# Mutating a nanobody against an FtsK gamma domain

The nanobody covers a helical surface on an FtsK gamma domain-containing protein from Enterobacterales, where exposed aromatic side chains lie among acidic and basic ones. Every structure and outcome here comes from computational prediction, and no binding was measured.

Target: MSEESHKILSLKMDEELYEKTIKFIDQKGLKNLNIKKVQFQFRTGYFRAARVVERIRLEKGVTGTKINKD

Starting nanobody: QVQLQESGGGLVQAGGSLRLSCATSTHISSFRLMAWFRQAPGKEREFVAVLDVRYGPTDYANSVKNRFTISRDNAKNTVYLQMNSLKPEDTAVYYCAAGRVLSYPRVPEEYNNWGQGTQVTVSS

Backbone model:
Amino acid sequence: MSEESHKILSLKMDEELYEKTIKFIDQKGLKNLNIKKVQFQFRTGYFRAARVVERIRLEKGVTGTKINKD
Amino acid sequence: QVQLQESGGGLVQAGGSLRLSCATSTHISSFRLMAWFRQAPGKEREFVAVLDVRYGPTDYANSVKNRFTISRDNAKNTVYLQMNSLKPEDTAVYYCAAGRVLSYPRVPEEYNNWGQGTQVTVSS
Repeated sequence: MSEESHKILSLKMDEELYEKTIKFIDQKGLKNLNIKKVQFQFRTGYFRAARVVERIRLEKGVTGTKINKD
Repeated sequence: QVQLQESGGGLVQAGGSLRLSCATSTHISSFRLMAWFRQAPGKEREFVAVLDVRYGPTDYANSVKNRFTISRDNAKNTVYLQMNSLKPEDTAVYYCAAGRVLSYPRVPEEYNNWGQGTQVTVSS
């Protein structure tokens, strides 16, 4: 399997985790998000959880919508 | 320009240990990821270990898990790979890599800085 194919698969898994995480935040009314919470909730590895959480923090900070860091 | 220099490679009998070092010309904290890769003759470069410099978590290839440990010494600007219970299959040139952003740590193309490599040879 090519390097590009492995990266494409990882991007797809990240996108799935991202969508689940956004839905979880909305459904629970969460104001804070951390990497450990995502790892535990969705049983995912550290690096995928870290990429997703940092993306969400950047997006919410950039748009003026904030999810507080504990 | 950032420079990475590996050392500590050599010839060792199966079951033995080696400690590789990767000295950097800048603070380790200027990077987000520090990693080790290896390449055996005729094979593709493969992921060995990674450290998230900012928060500390690590990850390992399944083939080296519980035998290899990545660590660091910030005062010496050095990252280490402790290799225990070495096998002939571990024979390869070992490369240190550094990246400035959180990315896909197992993908070599995600790293902007590479050392020249150090040879590890494990005899049976």

Residues are numbered sequentially along each chain, without an antibody numbering scheme. Mutations are always in the binder, and each candidate is compared with the working design, the best so far.

## Y55R and Y104G

Q: How do Y55R and Y104G affect recognition of the target?

A: Predicted recognition suffers greatly. Y55 in CDR2 originally rests against target I35. Y104 in CDR3 lies against target K7, S10, L11 and R51 and hydrogen-bonds to D14. The candidate has no reliable placement. Glycine plausibly leaves that broad patch bare, but the mutations cannot be judged separately.

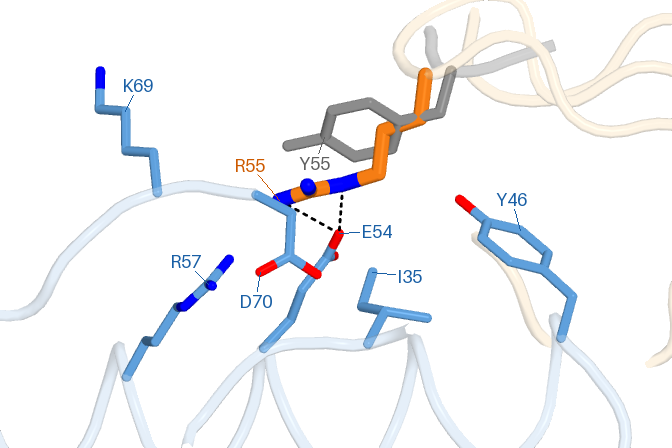
Y55R near target I35, Y46 and E54, with the old side chain gray, the new one orange and target residues blue. In every panel, a dashed line is a polar contact in that particular model; the description keeps to bonds found in a majority of the models.

## L33K and E110P

Q: True or false: L33K with E110P would cost some binding.

A: True, much predicted binding is lost, and the docking becomes uncertain. Lysine puts a charge where CDR1's L33 grazes target F47, while proline removes the salt bridge from CDR3's E110 to target K7. Either could be responsible.

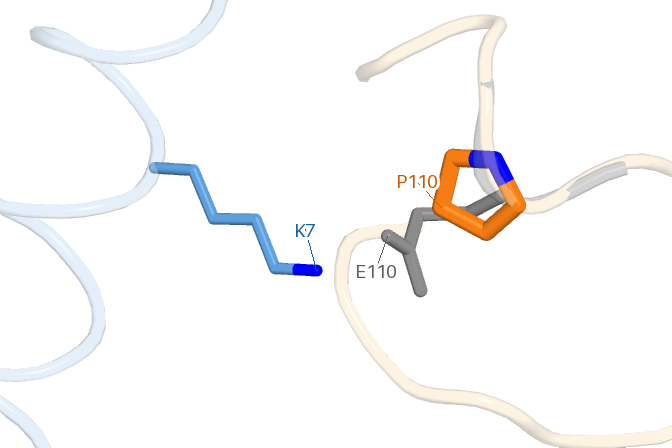
E110P beside target K7, with the candidate laid onto the earlier pose.

## R32Y and Y55F

Q: What's the binding outcome of R32Y with Y55F?

A: A large predicted reduction, with no dependable pose. Tyrosine cannot reproduce the salt bridge between CDR1's R32 and target E54. Phenylalanine keeps the ring that meets target I35, so the lost charge seems the likelier cause.

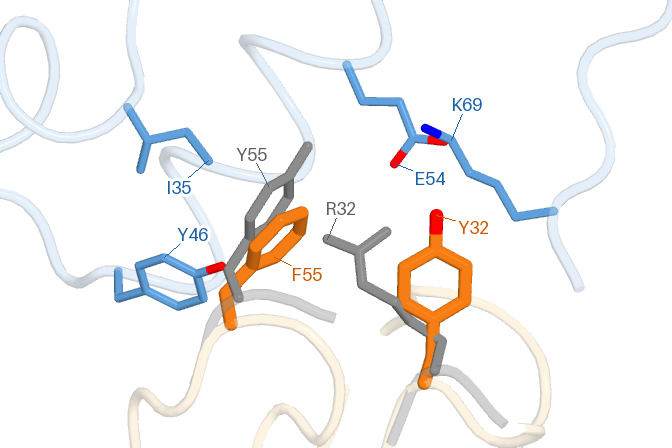
R32Y and Y55F with target I35, Y46, E54 and K69.

## P105T and V107I

Q: Does the P105T and V107I candidate gain or lose affinity?

A: It gains predicted affinity and becomes the working design. In CDR3, T105 sits against target F47 as proline did. V107 only brushes target E3, whereas the longer isoleucine packs against K7. Binder L33 also settles onto F47. Closer packing may explain the gain, which belongs to the pair.

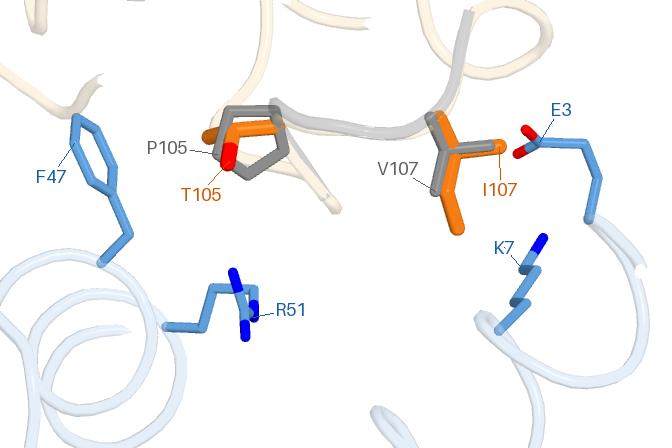
P105T and V107I with target E3, K7, F47 and R51.

## Y55L and T58W

Q: If we make Y55L and T58W, do we lose affinity?

A: Yes, predicted affinity falls steeply, and the binder's position is unresolved. Leucine replaces the ring on target I35, and tryptophan adds bulk where CDR2's T58 skims target F47. Crowding is possible but unproven.

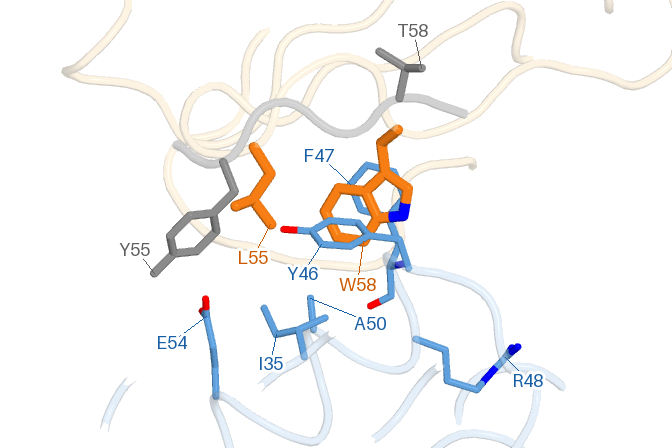
Y55L and T58W near target I35, Y46 and F47, with the candidate laid onto the earlier pose.

## D59N and S103R

Q: What do D59N and S103R do to recognition?

A: Predicted recognition suffers. In CDR2, N59 still leans on target F47. In CDR3, R103 hardly meets target R51, much like the serine. Binder Y55 leaves target I35. Repulsion between the arginines is conceivable, but the contacts offer no clear explanation.

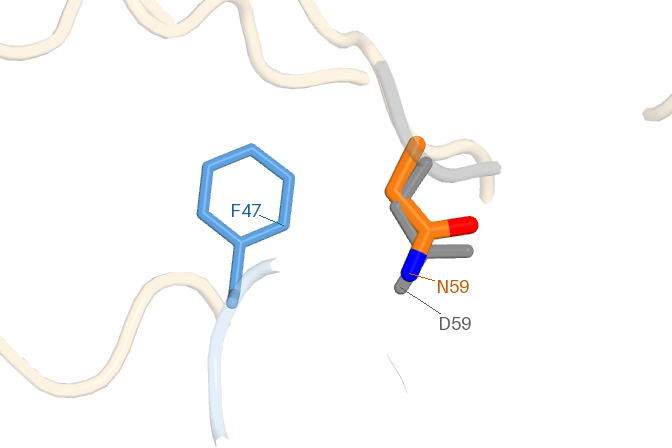
D59N beside target F47.

## Y55A

Q: True or false: Y55A would cost some binding.

A: False; predicted binding is about the same, and the working design stays. Alanine gives up target I35 and only grazes Y46, while binder Y104 loses its hydrogen bond to target D14. The ring at 55 appears dispensable, casting suspicion on the partner mutations in the earlier pairs.

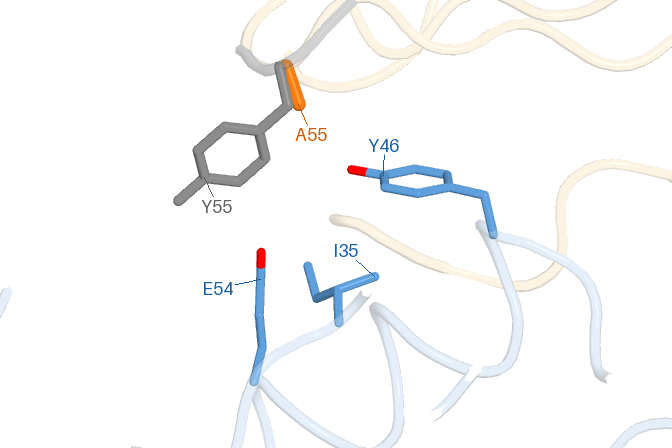
Y55A with target I35, Y46 and E54.

## L33R and Y104N

Q: What's the binding outcome of L33R with Y104N?

A: A large predicted reduction, without a trustworthy pose. Arginine replaces a nonpolar contact with target F47. Asparagine can hydrogen-bond, but is probably too small to span the target from K7 to R51 as tyrosine does. Either loss could matter.

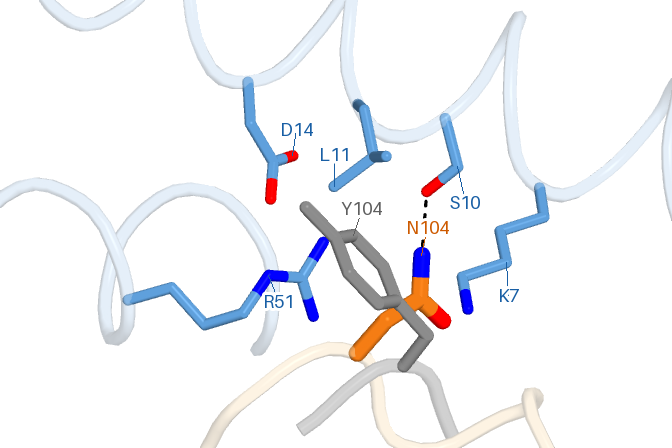
Y104N with target K7, S10, L11, D14 and R51.

## R32G and R54Y

Q: Does the R32G and R54Y candidate gain or lose affinity?

A: It loses predicted affinity. Glycine abandons the salt bridge to target E54, and CDR2 position 54 trades a glancing contact with E54 for one with target K69. CDR3 shifts: V101 meets target A50 and E54, while L102 leaves target A50 and R51 for R55. This repacking apparently fails to compensate.

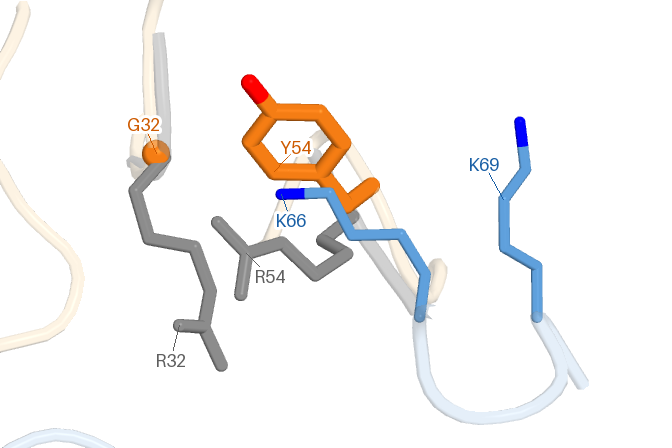
R32G and R54Y with target K66 and K69, with the old binder laid onto the new pose.

## D52I and T58Y

Q: If we make D52I and T58Y, do we lose affinity?

A: Yes, predicted affinity drops sharply, and no convincing pose emerges. CDR2's D52 hydrogen-bonds to target Y46 and nestles against Y46 and F47. Isoleucine cannot make that bond, and tyrosine at 58 may crowd F47. Their effects are not separable.

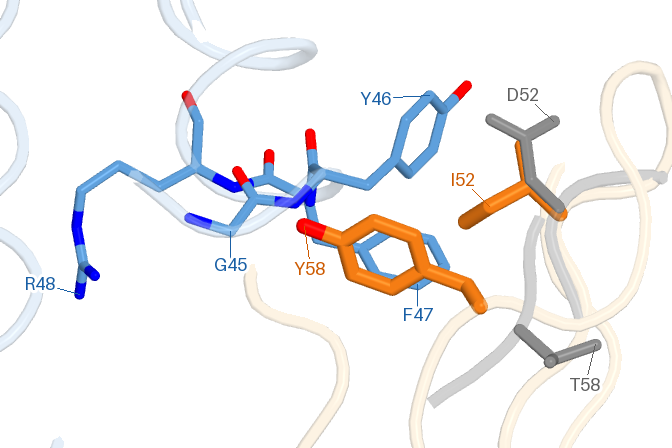
D52I and T58Y near target Y46 and F47, with the candidate laid onto the earlier pose.

## R32L

Q: How does R32L affect recognition?

A: Predicted recognition suffers badly. The salt bridge to target E54 disappears, leucine finds no lasting partner, and binder Y55 slips off target I35. This single mutation suggests that hydrophobic bulk cannot replace the charge.

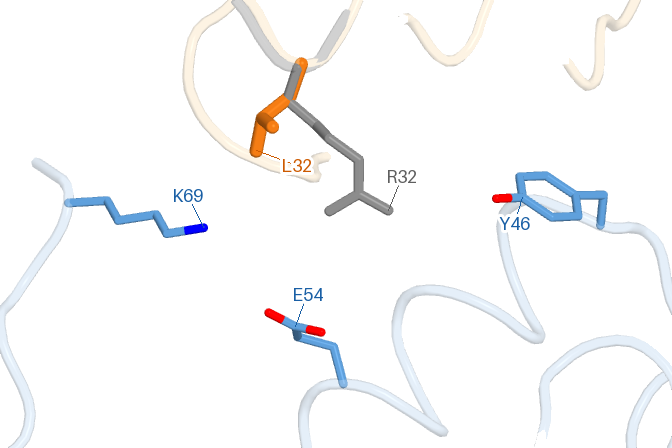
R32L with target Y46, E54 and K69.

## E109S

Q: True or false: E109S would cost some binding.

A: False; predicted binding increases, and this becomes the working design. CDR3's E109 sits close to target E3, acid against acid. Serine hydrogen-bonds to E3 instead, probably turning repulsion into attraction. Binder Y104 adds packing on target D14 and binder E110 on target K7, although Y55 lets go of target I35.

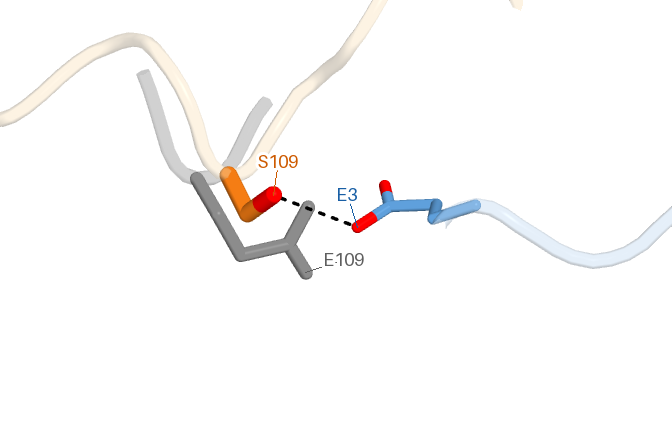
E109S beside target E3.

## L33N

Q: What's the binding outcome of L33N?

A: A predicted reduction. Leucine rests on target F47, but polar asparagine scarcely reaches it, and binder L102 loses F47 too. The ring seems to favor a nonpolar neighbor, consistent with the lysine and arginine candidates.

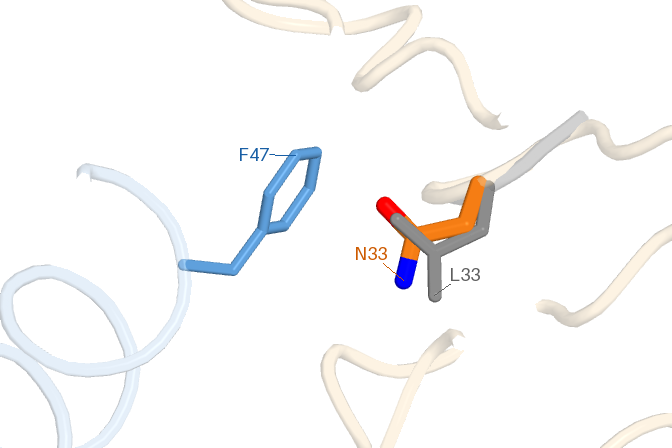
L33N beside target F47.

## R32K

Q: Does the R32K candidate gain or lose affinity?

A: It loses predicted affinity. Lysine keeps the salt bridge to target E54, yet binder L102 leaves target F47 and binder Y104 loses its hydrogen bond to target D14. Charge alone seems insufficient; arginine's reach and broad guanidinium group may help seat the binder.

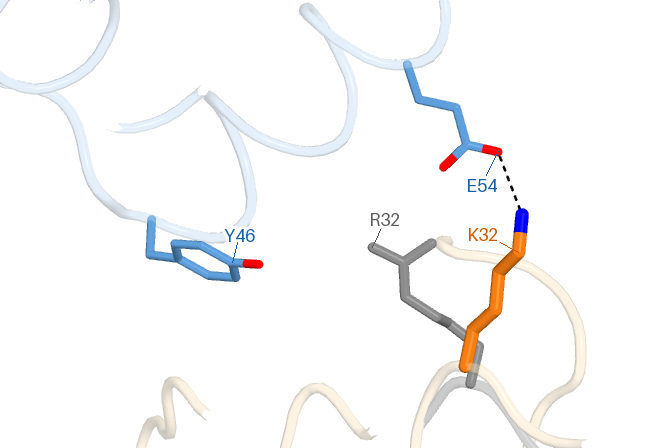
R32K with target Y46 and E54.

## N112D

Q: If we make N112D, do we lose affinity?

A: No, predicted affinity is roughly kept, and the working design stands. Neither residue at this CDR3 position has a persistent contact with the target, so the new charge probably has little to act on.

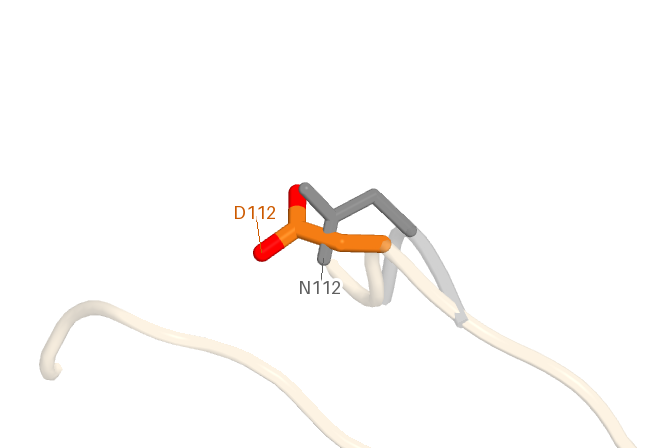
N112D, with no target residue close enough to draw.

## D52N and R106Y

Q: What do D52N and R106Y do to recognition?

A: Predicted recognition suffers greatly. N52 keeps the hydrogen bond to target Y46 and the contact with F47, but no longer packs against Y46. In CDR3, Y106 loses arginine's faint contact with target H6, and binder E110 stops packing on target K7. These modest changes do not readily explain so large a drop.

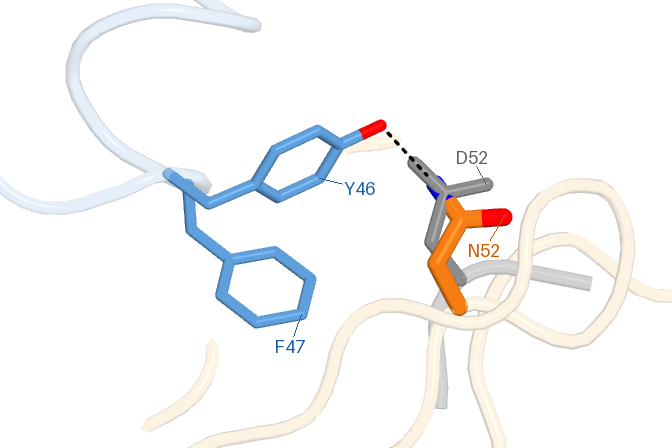
D52N with target Y46 and F47.

## Y55L and P108G

Q: True or false: Y55L with P108G would cost some binding.

A: False; predicted binding is essentially retained, and the mutations are not adopted. Y55 only skims target Y46 and E54, while leucine packs against Y46. CDR3 position 108 exchanges packing on target E3 for a backbone hydrogen bond to it, and binder R54 gains a salt bridge to target E54. Leucine's tolerance here points toward T58W in the earlier pair, though the background differs.

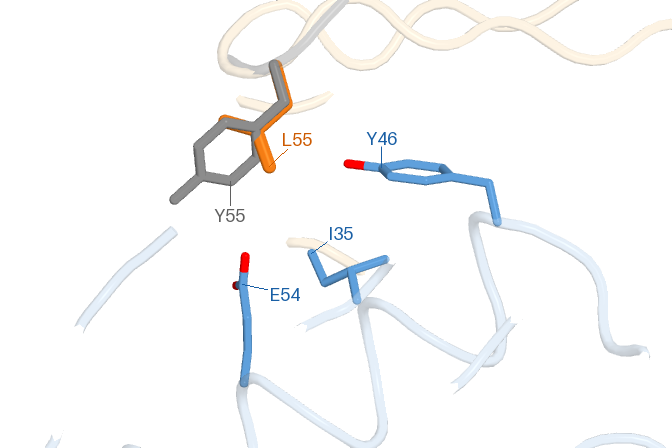
Y55L with target I35, Y46 and E54.

## What this target wants from a binder

The best design carries P105T, V107I and E109S. Its modelled interface is confident, and it is predicted to bind far better than the starting nanobody.

Final nanobody: QVQLQESGGGLVQAGGSLRLSCATSTHISSFRLMAWFRQAPGKEREFVAVLDVRYGPTDYANSVKNRFTISRDNAKNTVYLQMNSLKPEDTAVYYCAAGRVLSYTRIPSEYNNWGQGTQVTVSS

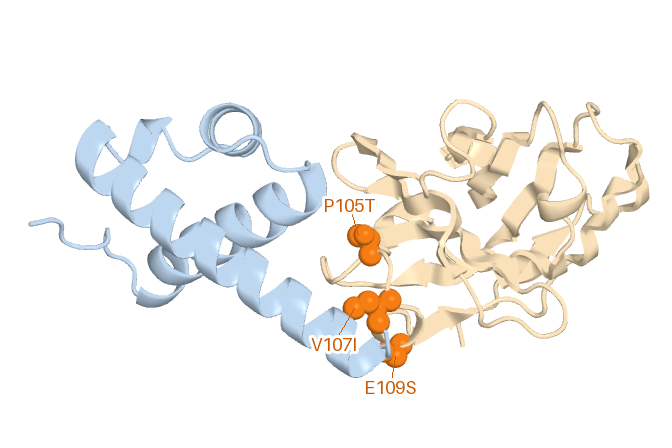
The final complex, with the target pale blue, the binder pale orange and side chains that differ from the start as orange spheres.

The predictions favor close packing around target F47, supplied by binder L33, V50, D52, D59, L102 and T105, with a nonpolar side chain at 33. Target E54 is best met by arginine at binder position 32. They also favor keeping binder D52 against target Y46 and the broad ring of Y104 across target K7, S10, L11, D14 and R51, although both were changed only in pairs.

Around target E3 and K7, they favor a small, neutral hydrogen-bonding residue at binder 109, an acid at 110 to pair with K7, and isoleucine at 107 together with threonine at 105. Binder positions 55 and 112 tolerate some change.

The predictions argue against an acid facing target E3, a polar or charged residue at binder 33, and replacing R32, even with lysine. Less certainly, they discourage large aromatics at 58 and shrinking Y104.